Designing a minibinder against a DUF2188 domain

A phenylalanine sits on a loop of the target, a DUF2188 domain-containing protein from Bacteroidaceae, and two helices of an 85-residue minibinder gather around its ring.

The target sequence is: MKTYDIYFSDGSSSDNKGFFIRTEEKAIRMAEDMLVKGNSYIEDYAGGTISVVDSEGNTVWSKPIPVQ

The starting binder is: NKKKKSVEELFRESGLRLLDQFVEYVKENKDEDDEKYSKEELVEIFKIAFRRDVKMLTKNTGSSVSAEFVKELWEMLRKMLKKNI

Folding the sequences together gives this model.
């Protein structure tokens, strides 16, 4: 089964929002939605990076998180 | 001022969070024909996610843990997973 996850990083800390998402498109939409609406992860990792990763840990999509 | 968390605690906390997310995922997809995946298959799916998490944490934080620690953490998470599925 192929799954995607969304990772947050600021270079020293990291977290994930592991929904075991089945498609790359859905994972990207969810990550973009977090950027638009905001949440605690976006606030905690401001200035860092949000990424969508595949089952092997390859980053297939990435954007900077705006500084608040 | 921020209390320094050990690298091992960072990896353990992440693994526990991943386990909680996976258990919730399985419960949400468990209903009616929930015989789709055997317990062994679910364990393998979670193992892939755990191995990915270890890679991502190492990459994203610049910190690593020993192979022995990873093996022991996996055994703990695997036991907890089996109890919840």
């Amino acid at each position: 089964m192929k799954t995607y996850d969304i990772y947050f990083s600021d270079g020293s800390s990291s977290d994930n929002k592991g929904f075991f998402i089945r498609t790359e498109e859905k994972a990207i939409r969810m990550a973009e939605d977090m950027l638009v609406k905001g949440n605690s992860y976006i606030e905690d990792y401001a200035g860092g990076t949000i990424s969508v990763v595949d089952s092997e840990g390859n980053t297939v999509w990435s954007k900077p998180i705006p500084v608040q | 001022n921020k209390k320094k968390k050990s690298v091992e605690e960072l990896f353990r906390e992440s693994g526990l969070r991943l386990l909680d997310q996976f258990v919730e995922y399985v419960k949400e997809n468990k209903d009616e024909d929930d015989e789709k995946y055997s317990k062994e298959e679910l364990v393998e799916i979670f193992k892939i996610a755990f191995r990915r998490d270890v890679k991502m944490l190492t990459k994203n934080t610049g910190s690593s843990v020993s192979a022995e620690f990873v093996k022991e953490l996996w055994e703990m998470l695997r036991k907890m997973l089996k109890k919840n599925i």

That phenylalanine is target F20, surrounded at the start by binder L18, F22 and Y25 from the first helix and A49 from the second. Every structure and outcome here reflects a computational model's view of the interface, with nothing measured in a lab. Each candidate makes one or more replacements in the parent sequence, the best design so far, and becomes the new parent only if it does better.

What does K5R+L18V+V23K do to the starting binder? Predicted affinity increases, and this candidate becomes the parent sequence. Binder L18 rested against target F20, whereas the shorter valine only grazes F20 and N16. Position 5, in the binder's opening loop, and position 23, in its first helix, have no lasting target contact before or after. Elsewhere, binder I48 and R52 settle against target S55 and V53, respectively. These contacts do not reveal which replacement helps.

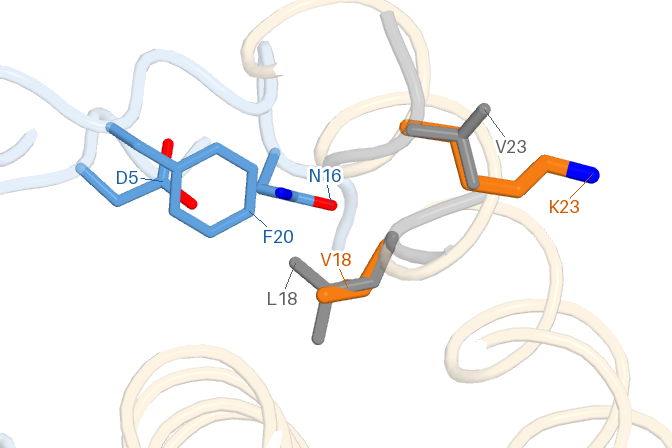
L18V+V23K with target D5, N16 and F20, showing old side chains in gray, new ones in orange and target residues in blue. In every panel, a dashed line is a polar contact in that particular model; the text follows the consensus of the predictions, so the two can differ.

How does R52Q+T61S fare? By the model, it is far less likely to bind. In the parent's second helix, R52 hydrogen-bonds to the side chain of target T3 and the backbones of T3 and D54, while binder T61 lies against target S12 and S13. The candidate cannot be placed reliably on the target. Glutamine may lack the reach to bridge those sites as arginine does, though the loss of threonine's methyl group could also matter.

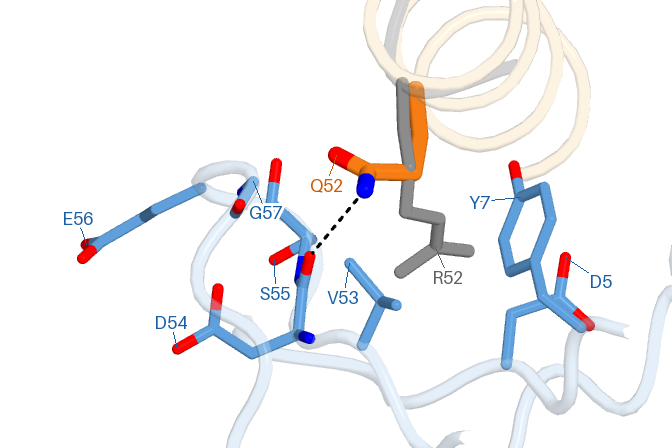
R52Q with target D5, Y7 and the stretch from V53 to G57.

What about Q21V+I45T+D53I? The predicted effect is strongly negative, and the model finds no convincing arrangement for the pair. Binder Q21, in the first helix, had hydrogen-bonded to target N16. In the second helix, I45 had touched target M1 and D53 had hydrogen-bonded to target Y7. Making polar contacts greasy and a greasy contact more polar plausibly mismatches the surface, but the effects cannot be separated.

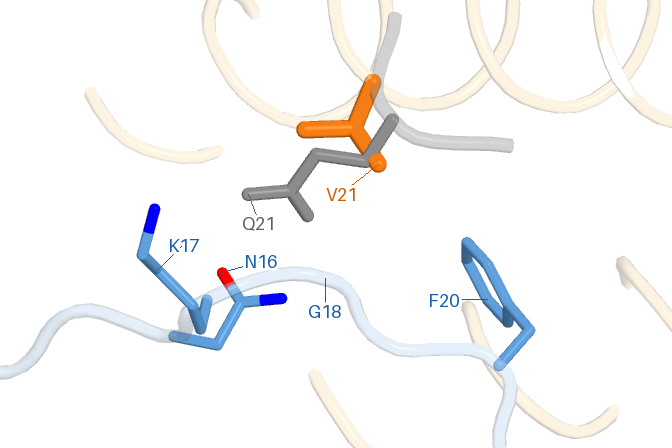
Q21V, laid onto the parent's pose, with target N16, K17, G18 and F20.

What happens with N60F, in the second helix? Predicted binding is improved, and the replacement is carried forward. The asparagine made hydrogen bonds involving target S9 and S14. Phenylalanine instead lies across target Y7, S9, S51 and V53, suggesting that this strand surface suits a broad, nonpolar ring. Binder R5 also now engages target S13, S14 and D15, while binder Q21 loses its hydrogen bonds to target N16 and binder Y37 slips away from target M1.

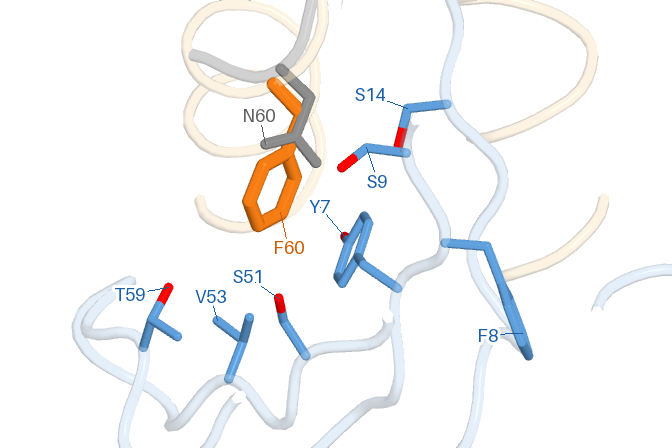
N60F with target Y7, S9, S14, S51 and V53.

How does the model respond to M56A+F60L? Predicted affinity decreases sharply. These binder residues sit a turn apart and together cover target Y7, S9, S51, V53 and G57. Alanine reaches only Y7, and leucine only Y7 and S9, so neither touches V53. The smaller pair probably leaves too much of the strand surface uncovered.

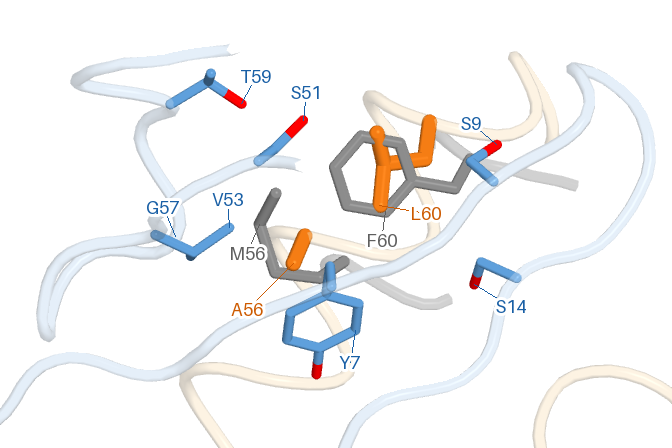
M56A+F60L with target Y7, S9, S51, V53 and G57.

What does V18N do in the first helix? The candidate is much less likely to bind, according to the model, which gives it no dependable position on the target. The parent's valine sits against target F20. Asparagine is similar in size, but its amide needs hydrogen-bond partners that a phenyl ring supplies poorly, so polarity is the likely problem.

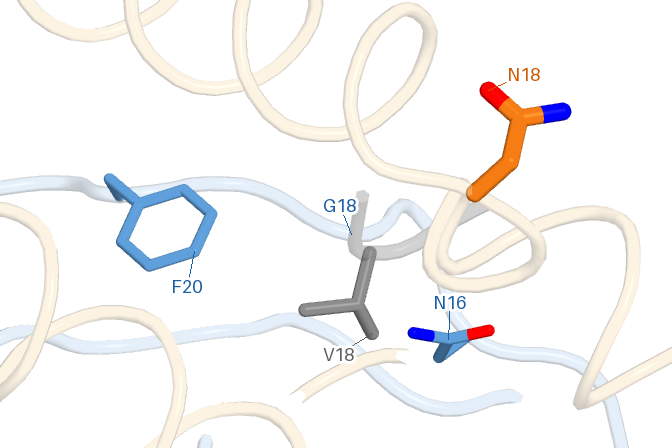
V18N, laid onto the parent's pose, with target N16, G18 and F20.

And R5N, in the opening loop? This candidate is predicted to bind far more weakly. Binder R5 forms a salt bridge with target D15 and hydrogen-bonds to target S13 and the backbone of S14, whereas asparagine holds no lasting contact. Around target N16, binder Q21 regains hydrogen bonds while binder S14 and R17 lose some. A long, positive side chain seems to be what lets this loop reach the target's aspartate.

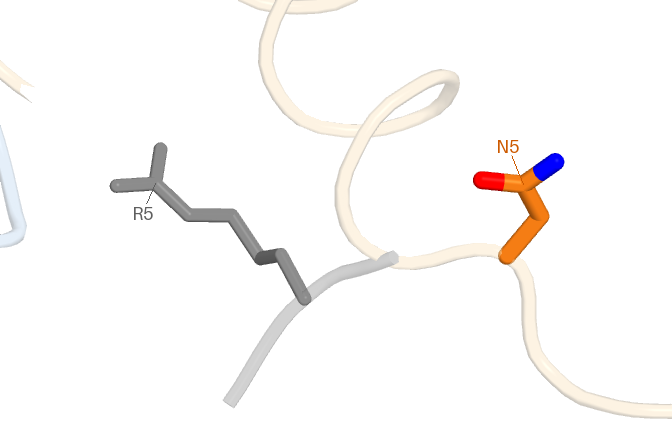
R5N, with the old binder laid onto the new pose and no target residue near enough to draw.

What comes of K3V+T61Q? Predicted binding is greatly reduced. Binder position 3, in the opening loop, has no stable target contact with either side chain. Binder T61 fits against target S12, S13 and S14, and glutamine trades that fit for a hydrogen bond to S14. Binder R5 and R52 also lose bonds to the target backbone. Compact threonine may suit this serine-rich stretch better, although K3V could share the blame.

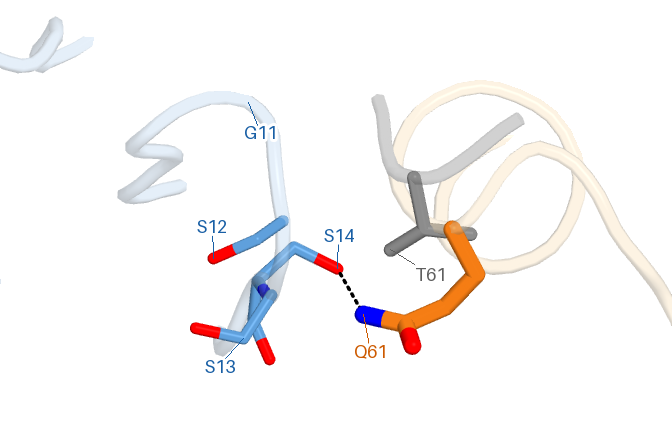
T61Q with target G11, S12, S13 and S14.

How does R17L compare with the parent sequence? Predicted affinity decreases. From the first helix, R17 makes a salt bridge with target D15, hydrogen-bonds to target N16 and leans on target K17. Leucine keeps only a nonpolar contact with N16. New contacts appear elsewhere, including binder V18 and Q21 against target F19, but they apparently cannot make up for the lost charge pairing and hydrogen bonds.

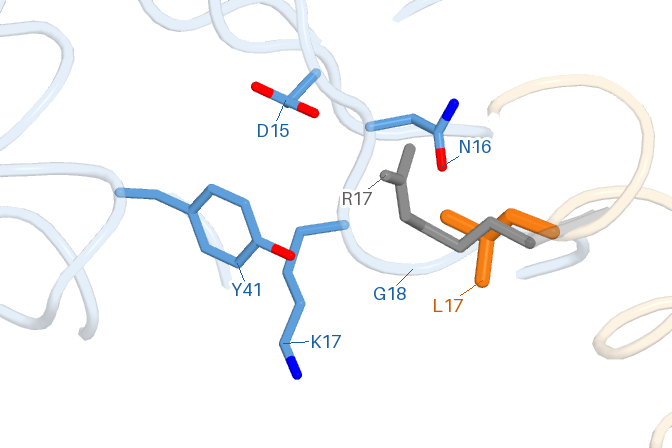
R17L with target D15, N16, K17, G18 and Y41.

What is the effect of F22Y+D53A+F60Y? It is predicted to be strongly negative, and no trustworthy complex emerges. In the parent, F22 touches target F20, D53 hydrogen-bonds to target Y7, and F60 covers the strand surface. The tyrosines add hydroxyl groups that may be awkward to bury, while alanine cannot make the bond to Y7. Any of these could be responsible.

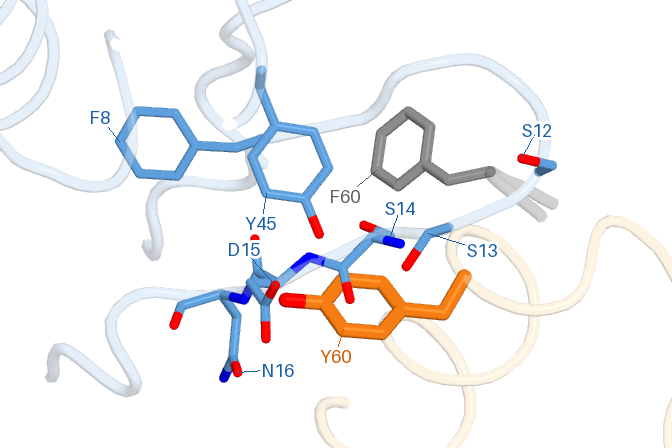
F60Y, laid onto the parent's pose, with target F8, S12 through N16, and Y45.

Where does V18L+Y37E lead? The candidate is predicted to bind more tightly and takes over as the parent sequence. The restored leucine reaches target G18 as well as F20. In the binder loop between the two helices, Y37 only brushed target M1, and glutamate brushes both M1 and R22. Fuller packing may help, as may a negative charge near that arginine, but neither is tested alone. The gain comes even though binder E13 now sits near the like-charged target D15.

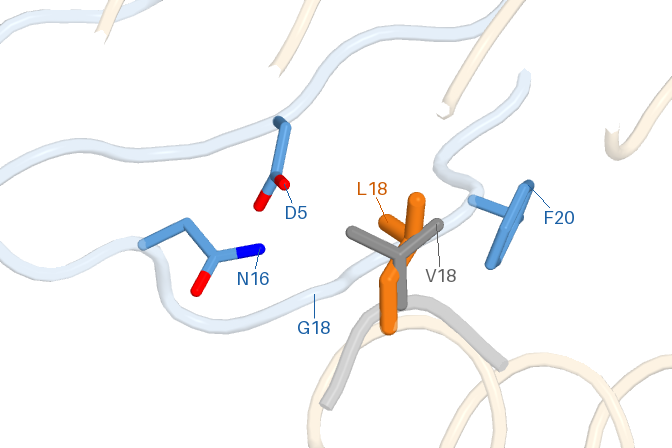
V18L with target D5, N16, G18 and F20.

What does K2Y do near the binder's N terminus? Predicted affinity drops steeply. Binder K2 forms a salt bridge with target D10 and lies along target S13, D44 and Y45. Tyrosine makes only glancing contact with D10 and D44, and binder L10 loses touch with target S13. A bulky ring appears to fit this acidic patch less well than a slender, flexible side chain.

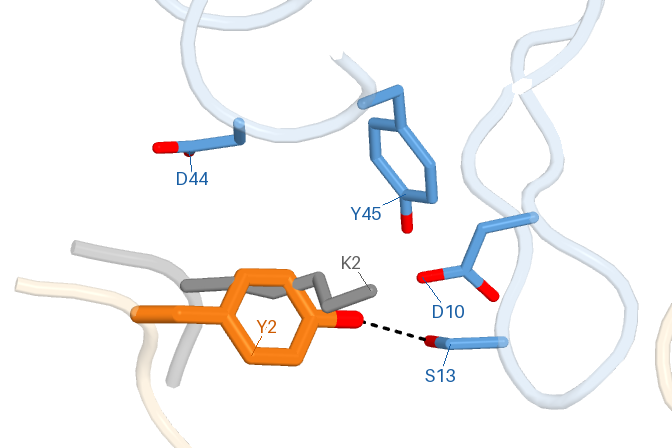
K2Y with target D10, S13, D44 and Y45.

How about E13D+Q21A+F60L? Predicted binding is reduced by a wide margin. Aspartate at binder position 13 withdraws the like charge from target D15, and alanine at 21 keeps contact with target G18 and adds F20, so neither looks harmful locally. Leucine at 60 retains target Y7 and S9 but exchanges V53 for S14. Binder R5, Y25 and R52 also lose hydrogen bonds. Losing target V53 echoes the earlier candidate containing F60L, which casts suspicion on that replacement without isolating it.

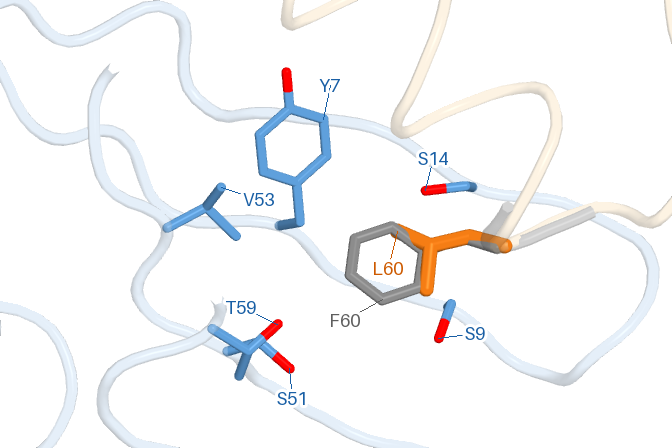
F60L with target Y7, S9, S14, S51 and V53.

What happens with K2Q+L18I? Predicted binding is essentially unchanged, so the parent sequence stays. Glutamine gives up the salt bridge to target D10 but remains against target D44 and hydrogen-bonds to its backbone. Isoleucine keeps target F20 while losing G18. Unless the replacements offset each other, this suggests that the salt bridge is dispensable when a flexible polar residue can still engage the patch, and that binder position 18 accepts several aliphatic shapes.

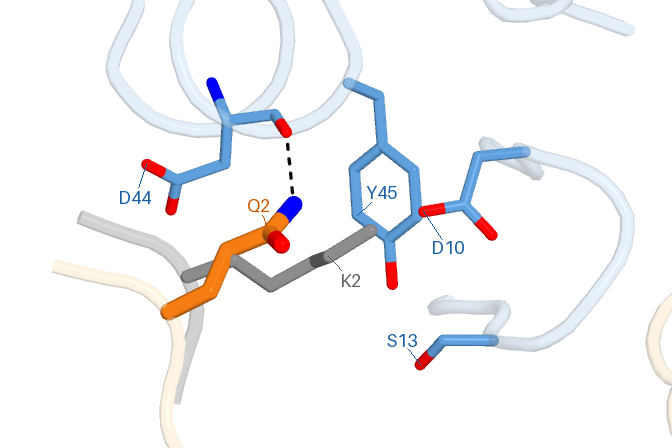
K2Q with target D10, S13, D44 and Y45.

How does M56I fare in the second helix? The model expects much weaker binding. Isoleucine touches target Y7, V53 and G57 just as methionine does, so the direct contacts do not explain the result. Elsewhere, binder R17, Y25 and R52 lose their packing against target K17, R22 and V53, respectively. Perhaps a side chain branched close to the backbone seats the helix differently than flexible methionine does.

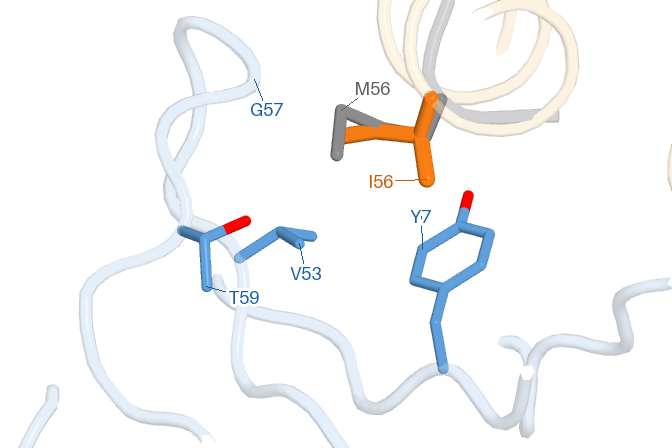
M56I with target Y7, V53, G57 and T59.

What does F46D do in the same helix? Binding becomes far less likely by the model, which cannot settle on a placement for the binder. Binder F46 only skims target F20, so little direct contact is at stake. The ring may instead support the binder's own core, or aspartate may bring a charge too close to the nonpolar cluster around F20.

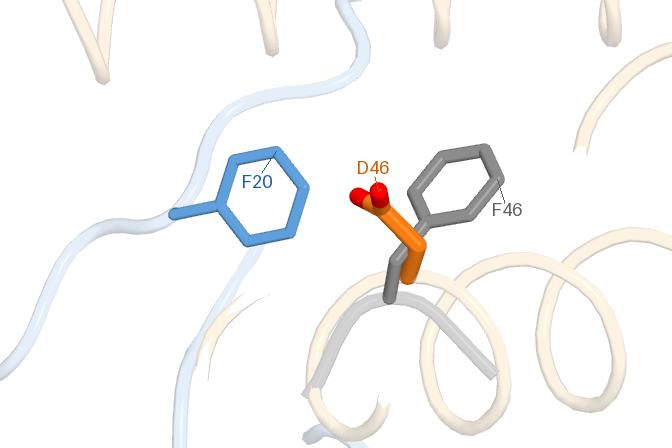
F46D with target F20.

The best design overall is the candidate produced by V18L+Y37E, and its predicted binding is far better than that of the start. With position 18 back to leucine, its net replacements are K5R+V23K+Y37E+N60F.

Its sequence is: NKKKRSVEELFRESGLRLLDQFKEYVKENKDEDDEKESKEELVEIFKIAFRRDVKMLTKFTGSSVSAEFVKELWEMLRKMLKKNI

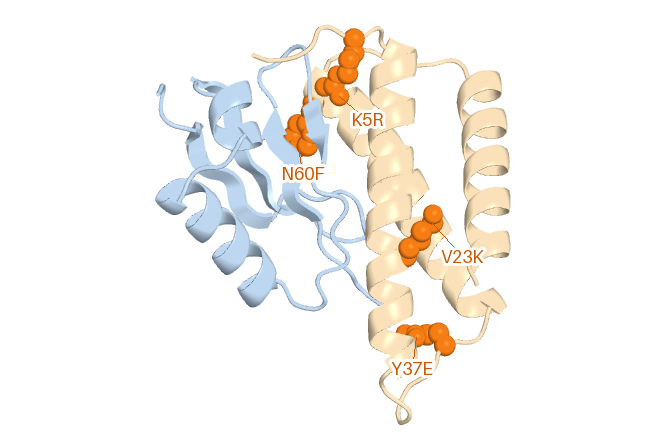
The whole final complex, with the target in pale blue, the binder in pale orange and the side chains that differ from the start as orange spheres.

The final interface is modelled with confidence, and the predictions favor a binder that covers two largely nonpolar patches. Target F20 wants hydrophobic company from binder L18, F22, Y25 and A49, with F46 close by. Leucine, valine and isoleucine all appear workable at position 18. The strand surface around target Y7 and V53 is best served, among the residues tried, by methionine at binder position 56 and phenylalanine at 60.

Around those patches, the predictions favor polar side chains with reach: arginines at binder positions 5 and 17 for target D15 and its neighbors, and lysine or perhaps glutamine at 2 for the area around target D44. They also support keeping binder R52 against the target backbone, binder D53 on target Y7 and binder T61 beside the target's serines, though these were changed only in combination with other positions. The things to avoid are asparagine at binder position 18 or aspartate at 46, near target F20, a smaller pair at 56 and 60, isoleucine at 56, a bulky ring at 2, and shorter, neutral replacements for the arginines facing target D15.